Target, an HTH (helix-turn-helix) domain protein: MVNERFTPTENQERVLDVFKKGREIPDEPWGYANPLRIRAETGMKKQRVNDALGSLVDAGWIEQHHVDDEPVRGLYRFVDDPREE

Starting binder, a nanobody: QVQLVESGGGLVQAGGSLRLSCAASGITDNLIDMGWYRQAPGKERELVAGIYLIVDITYYADSVKGRFTISRDNAKNTVYLQMNSLKPEDTAVYYCAALDVRRGDDDYWGQGTQVTVSS

A model of the two together, with the target as the first chain:
Amino acid sequence: MVNERFTPTENQERVLDVFKKGREIPDEPWGYANPLRIRAETGMKKQRVNDALGSLVDAGWIEQHHVDDEPVRGLYRFVDDPREE
Amino acid sequence: QVQLVESGGGLVQAGGSLRLSCAASGITDNLIDMGWYRQAPGKERELVAGIYLIVDITYYADSVKGRFTISRDNAKNTVYLQMNSLKPEDTAVYYCAALDVRRGDDDYWGQGTQVTVSS
Repeated sequence: MVNERFTPTENQERVLDVFKKGREIPDEPWGYANPLRIRAETGMKKQRVNDALGSLVDAGWIEQHHVDDEPVRGLYRFVDDPREE
Repeated sequence: QVQLVESGGGLVQAGGSLRLSCAASGITDNLIDMGWYRQAPGKERELVAGIYLIVDITYYADSVKGRFTISRDNAKNTVYLQMNSLKPEDTAVYYCAALDVRRGDDDYWGQGTQVTVSS
């Protein structure tokens, strides 16, 4: 369930932007990120990235990736940004 | 528990090509990402390319799309970065990095290999 009332902080927006890279390229995979890529692209410290990921998961805007219905630790995928059409 | 060793750097003229290699050794069973990052003097480290190993999906920084290609050889725990159409602004130390889920979000980094692109 995507929380349509959630308002990301600046740090949460920076993390969310990593998931959105590549959307404008047809047939290119997009919508994945992990803490390593996020720390490298944003410059944010480990705890700030982990807190932002947790908040975005709680809001339902991202989720952990699943293999055989089991979550993959450390791999996340984009679900939705309800502010976008 | 994981060691990363880069190789393949060097000096090349603009427009030229280089191929970097990163070999992972040790306990590699829980790696979920391997990738290439670079840092020029006085600048922050930036993404070049990576692979989400679980889903086998590659990703690239905008500045290298169409010029660089990341690939892997799972039998050797090795990733490669083919760098074509090199520009002076590609000059940097290139680091291999890997993400291991065994201990949370712990990163492993190589010592880096210098790439210098002359005009």

The site on the target combines helical residues, including P35, L36, R37, R39, K46 and N50, with loop residues, including Y32, N34, H65 and V72 through L75. In the starting binder, CDR1 meets target N34 and G74, CDR2 lies against Y32, R37 and L75, and CDR3 reaches L36, R39, K46 and R73. Nanobody residues are numbered sequentially along the chain, not by an antibody scheme.

All structures and outcomes here are computed predictions, and no binding has been measured. Each design is built from and compared with the reference, the best design up to that point.

## Design 1: D105F

Given D105F, the binder is expected to hold the target about as well as the reference does. In CDR3, D105 forms salt bridges with target R39 and K46 and a hydrogen bond with N50. Phenylalanine gives these up, keeps its packing on P35 and adds G74. Meanwhile, binder R103 and G104 gain backbone hydrogen bonds to K46 and N50, which may offset the losses. The starting binder remains the reference.

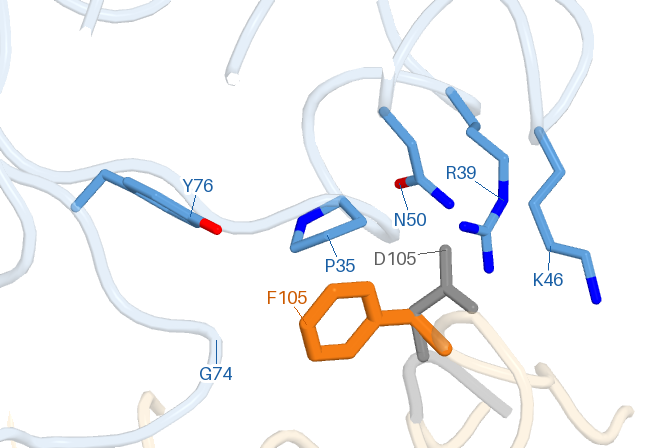
Binder D105F near target P35, R39, K46, N50 and G74, with the old side chain gray, the new one orange and target residues blue. The close-ups each come from a single predicted structure, whose polar contacts are dashed; the discussion ignores those that don't recur across predictions.

## Design 2: V55T

V55T makes the binder less sticky toward the target in the model. This CDR2 valine rests against target Y32, H65 and L75, whereas threonine keeps only H65. The two side chains have similar shapes, so the likely cost is trading a methyl group for a hydroxyl in a largely nonpolar patch. Valine stays.

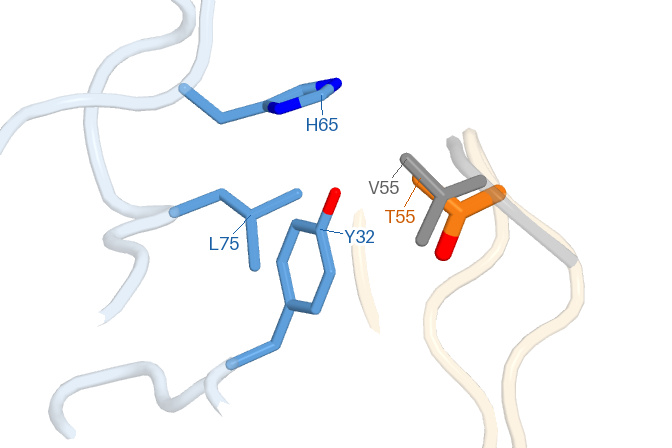
V55T beside target Y32, H65 and L75.

## Design 3: G104I

Predicted affinity improves with G104I. Glycine at this CDR3 position only grazes target R73. Isoleucine fits against P35, R73 and G74 and makes a backbone hydrogen bond to R39, while binder D105 loses its contacts with P35 and R39. Covering this surface with a nonpolar side chain appears to be worth the exchange, and the design becomes the reference.

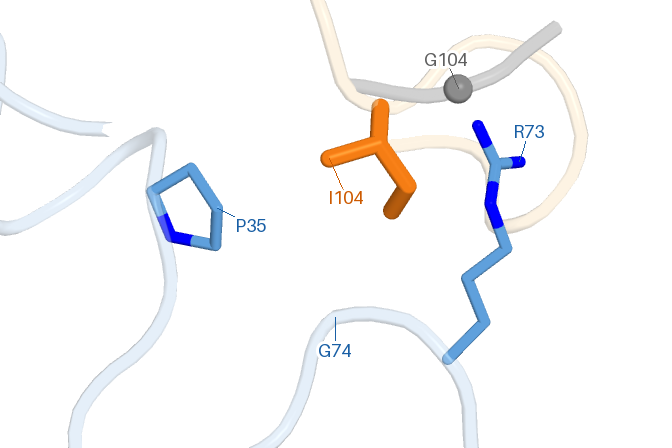
G104I with target P35, R73 and G74.

## Design 4: R102Y

The R102Y design stands level with the reference in predicted binding. R102, in CDR3, has a backbone hydrogen bond with target R73, and tyrosine only brushes that residue. Neither the bond nor the positive charge seems essential here, but tyrosine offers no advantage and is not adopted.

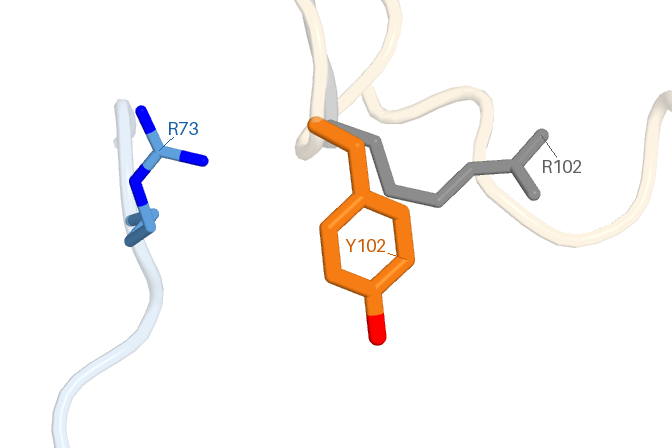
R102Y next to target R73.

## Design 5: Y59W

With Y59W, the binder is expected to fall far short of the reference. Both tyrosine and tryptophan at this CDR2 position lie against target R37, so the contacts do not explain the drop. The larger ring may fit poorly, or the tyrosine hydroxyl may matter. Y59 is retained.

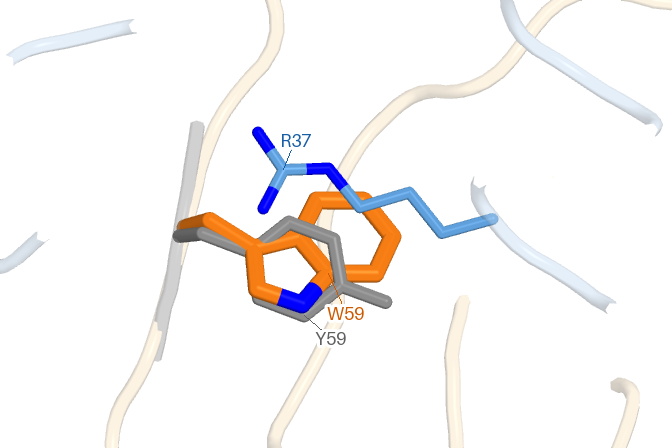
Y59W against target R37.

## Design 6: Y52D

Y52D leaves the modelled binder much less able to hold the target. Y52 is a hub in CDR2: it contacts target Y32, A33, N34 and L75, and hydrogen bonds to R37 and the backbone of Y32. Aspartate keeps only L75. Although its charge might seem to suit R37, it is probably too short to replace the ring and its hydroxyl. The substitution is dropped.

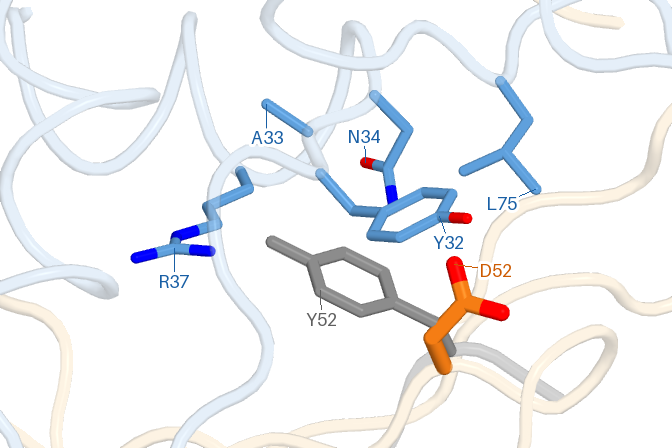
Y52D among target Y32, A33, N34, R37 and L75.

## Design 7: T28I

Computed affinity rises after T28I. Neither threonine nor isoleucine at this CDR1 position makes a lasting contact with the target, so the interface offers no explanation. An indirect effect on the loop's shape is possible. This design becomes the reference, carrying I28 and I104.

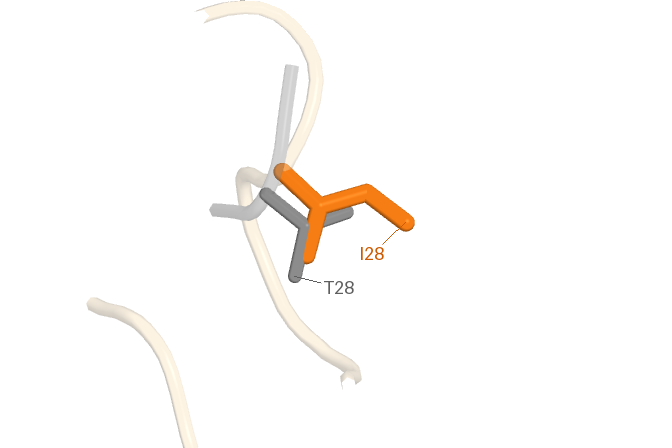
T28I, with no target residue close enough to be drawn.

## Design 8: Y52L

The Y52L design underperforms the reference in predicted binding. Leucine touches target Y32 but loses both of tyrosine's hydrogen bonds and its packing against A33, N34 and L75. Together with the aspartate result, this suggests that neither charge nor nonpolar character alone can replace a ring with a polar tip. Y52 stays.

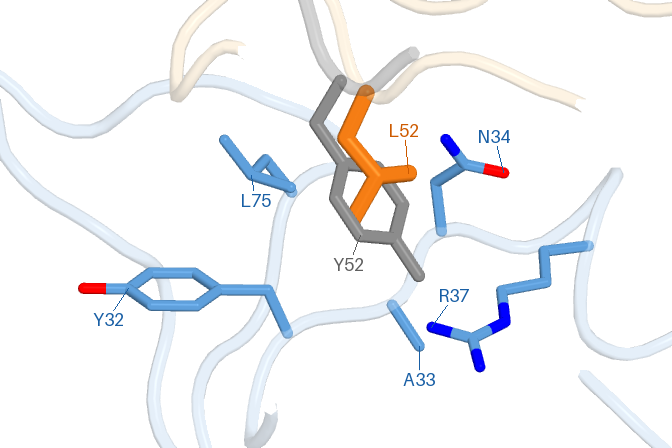
Y52L with target Y32, A33, N34, R37 and L75.

## Design 9: V101S + I104P

Given V101S + I104P, the binder is expected to surpass the reference. In CDR3, serine loses valine's packing and backbone hydrogen bond with target R73, while proline stays against R73 and G74 but leaves P35. Binder R102 and D105 gain backbone hydrogen bonds to R73 and K46, respectively. Proline restricts the backbone and may settle the loop in a useful shape, though the two substitutions cannot be credited separately. Both enter the reference.

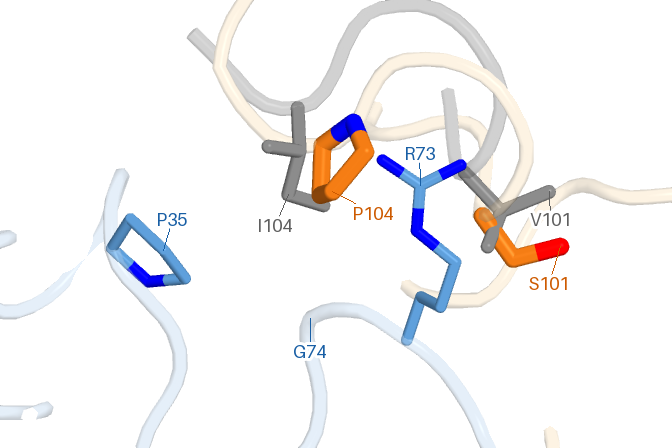
V101S + I104P near target P35, R73 and G74.

## Design 10: S101H + D105I

S101H + D105I loosens the binder's predicted grip. Histidine makes only glancing contact with target V72 and R73. Isoleucine keeps the backbone hydrogen bond to K46 but loses aspartate's bond to N50, and binder D106 loses its salt bridge with K46. These polar losses may contribute, but D105F was tolerated in an earlier loop sequence and histidine may share the blame. Neither substitution is kept.

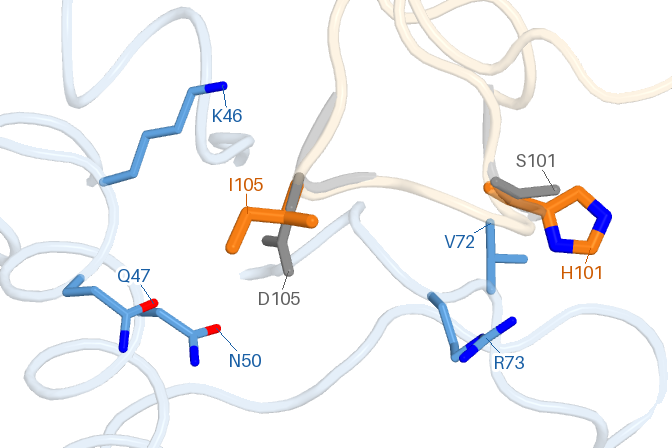
S101H + D105I near target K46, N50, V72 and R73.

## Design 11: Y59F + D105I

Predicted affinity drops sharply with Y59F + D105I. Phenylalanine still lies against target R37. Isoleucine touches K46 but forms no hydrogen bond to it or to N50, and the K46 salt bridge passes from binder D106 to D107. The drop exceeds that of the previous design, which also has D105I. This hints at a role for the Y59 hydroxyl without isolating it. The reference is unchanged.

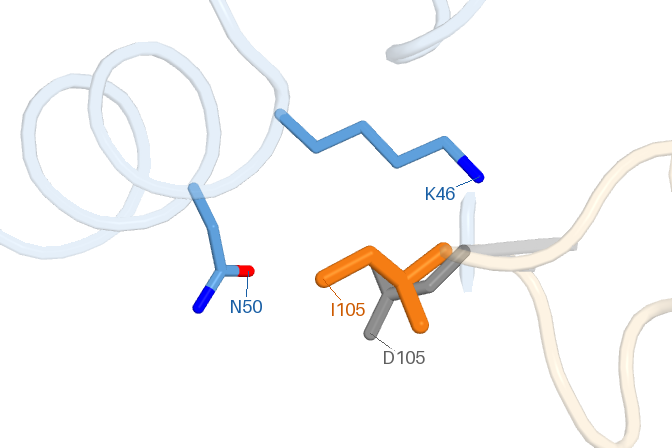
The D105I substitution beside target K46 and N50.

## Design 12: D107H

The D107H design trails the reference by a wide margin in computed binding. D107, in CDR3, forms a salt bridge with target R39. Histidine hydrogen bonds to R39 and touches L36, but lacks the negative charge, and binder K65 also loses a salt bridge with target E28. R39 appears to need a charged partner here, so aspartate stays.

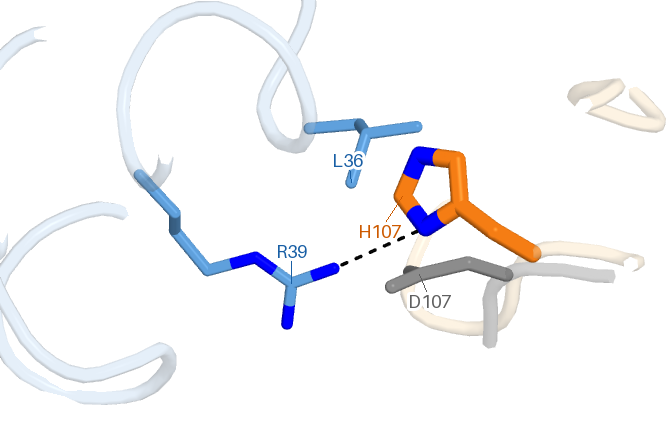
D107H with target L36 and R39.

## Design 13: I54L

With I54L, the binder is expected to equal the reference. In the reference, this CDR2 isoleucine sits loosely beside target H65, V67, V72 and L75. Leucine settles against V72 and L75, but the closer contact brings no evident benefit and is not carried forward.

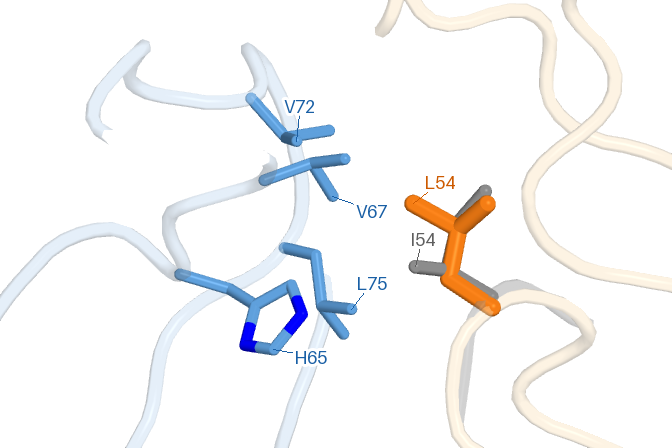
I54L near target H65, V67, V72 and L75.

## Design 14: I54V

I54V makes the modelled binder neither more nor less sticky. The smaller valine rests against target V72. Since three aliphatic side chains perform alike, this position seems to tolerate modest changes in size and branching. The reference keeps I54.

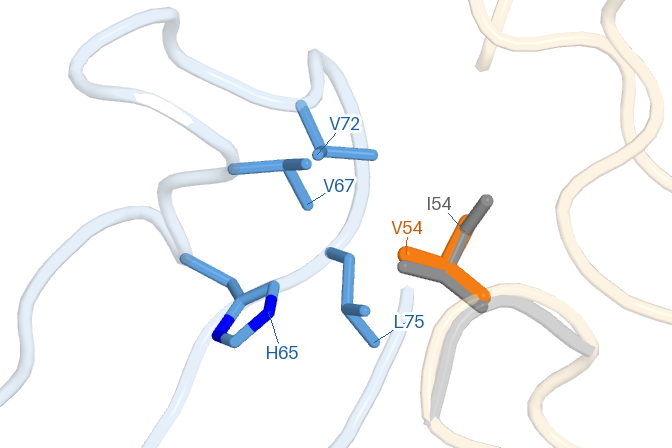
I54V near target H65, V67, V72 and L75.

## Design 15: D33T

Computed affinity is greatly reduced after D33T. Like aspartate, threonine at this CDR1 position touches target N34 and hydrogen bonds to it, so the contacts do not account for the loss. The negative charge may matter at a site rich in arginine, or threonine's branching may disturb the local fit. D33 is retained.

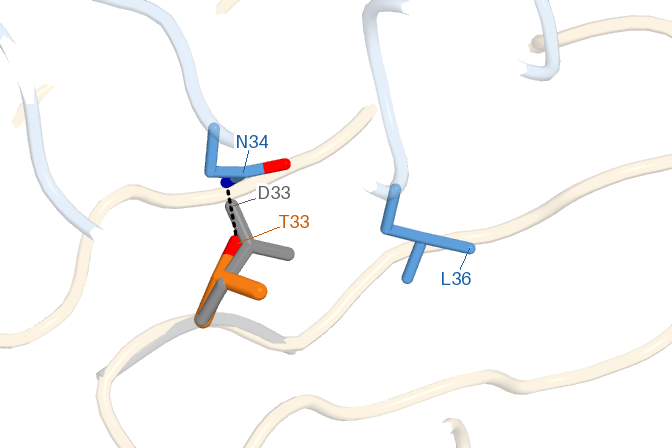
D33T beside target N34 and L36.

## Design 16: Y52W + Y59T

The Y52W + Y59T design falls well below the reference in predicted binding. Tryptophan covers target Y32, A33, N34, R37 and L75 but makes neither of tyrosine's hydrogen bonds. Threonine replaces ring packing on R37 with a hydrogen bond. Elsewhere, binder D33 gains a salt bridge with R37, while L47 and L99 lose contact with target E41 and L36. Either substitution could be responsible, and both tyrosines stay.

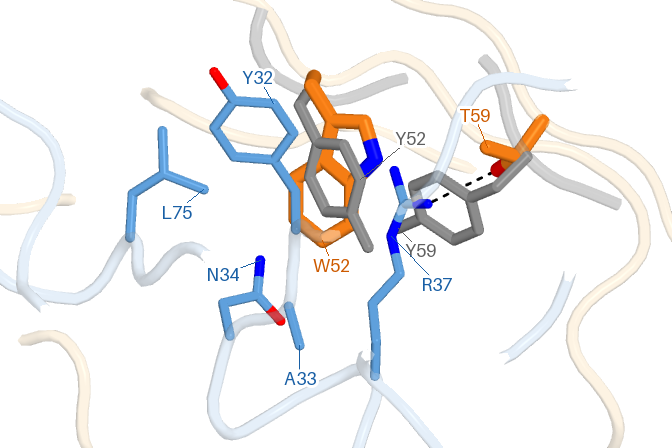
Y52W + Y59T with target Y32, A33, N34, R37 and L75.

## Design 17: L99F + S101W

Given L99F + S101W, the binder is expected to bind far more weakly. L99, in CDR3, rests on target N34 and L36. Phenylalanine contacts G74 instead, and tryptophan reaches V72. Binder R102 loses its hydrogen bond to R73, P104 leaves G74, and D105 loses its bond to N50. The added bulk seems to displace the loop, though which ring does more harm is unknown. Both are set aside.

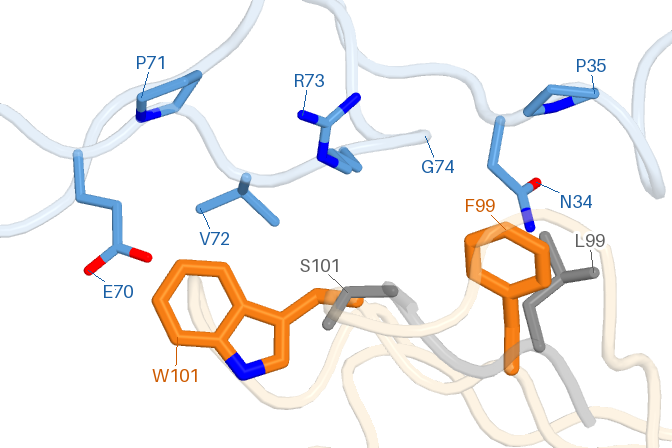
L99F + S101W near target N34, V72, R73 and G74.

## Design 18: L99I + P104S

L99I + P104S renders the binder much less sticky in the model. Isoleucine preserves the contacts with target N34 and L36, while serine keeps R73 but loses G74. Binder D33 no longer packs against N34, and D105 loses its bond to N50. A more flexible loop or altered branching at position 99 could explain the result, and the design cannot distinguish them. L99 and P104 remain.

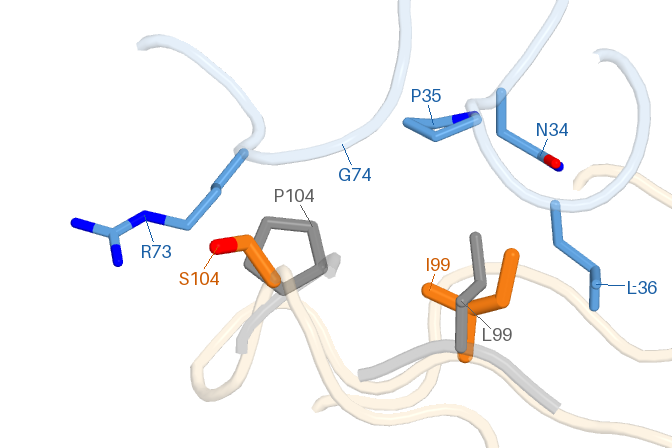
L99I + P104S near target N34, L36, R73 and G74.

## Design 19: Y52L

Predicted affinity falls steeply when Y52L is made in the current reference. Leucine again touches only target Y32, giving up A33, L75 and both hydrogen bonds. The penalty is larger than in design 8, suggesting that the changes in CDR3 have not relieved the dependence on this tyrosine. Y52 is kept.

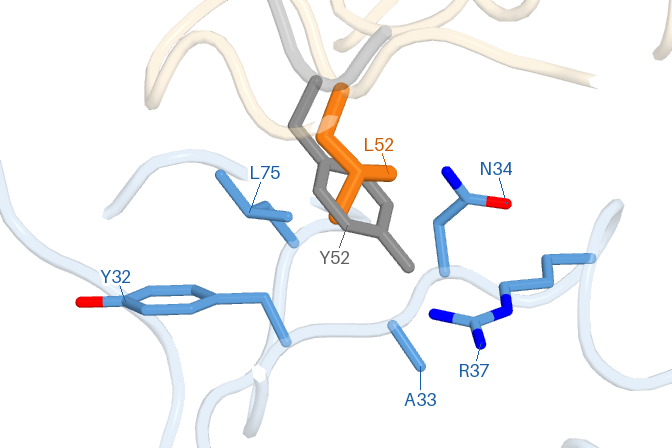
Y52L among target Y32, A33, N34, R37 and L75.

## The resulting binder

The best design overall is design 9, which differs from the starting binder by T28I + V101S + G104P. It is predicted to bind far better than the start, and its interface is modelled with confidence.

Final binder: QVQLVESGGGLVQAGGSLRLSCAASGIIDNLIDMGWYRQAPGKERELVAGIYLIVDITYYADSVKGRFTISRDNAKNTVYLQMNSLKPEDTAVYYCAALDSRRPDDDYWGQGTQVTVSS

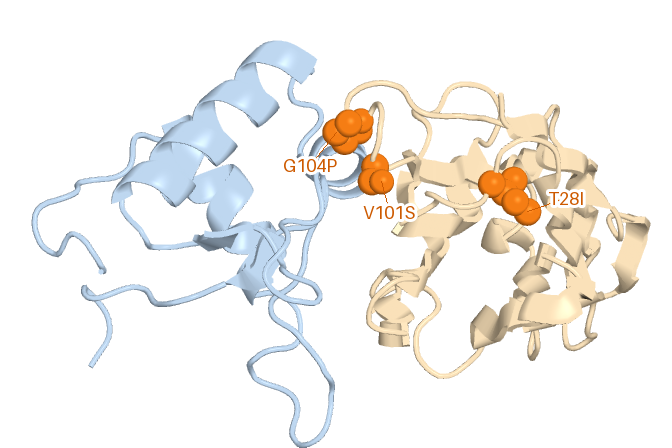
The whole final complex, with the target pale blue, the binder pale orange and the side chains that differ from the start as orange spheres.

The predictions favor keeping both CDR2 tyrosines. Binder Y52 supplies a ring against target Y32, A33 and L75 along with hydrogen bonds to Y32 and R37, and Y59 lies against R37. Nearby, position 55 does better with nonpolar valine than with threonine, while position 54 accepts isoleucine, leucine or valine. Aspartate is favored at binder position 33, facing target N34, and at 107, paired with R39.

In CDR3, the predictions favor isoleucine over glycine at position 104, against target R73 and G74, and proline there does better still when paired with S101. L99 on target N34 and L36, and D105 and D106 near N50 and K46, belong to the best arrangement, although none is shown to be essential on its own. I28 helps without touching the target.

The changes to avoid, according to the predictions, are replacing either tyrosine, removing the charge at 33 or 107, making position 55 polar, and placing bulky rings at 99 and 101 together. Added contacts alone are a poor guide, since several designs gain them and still fare no better.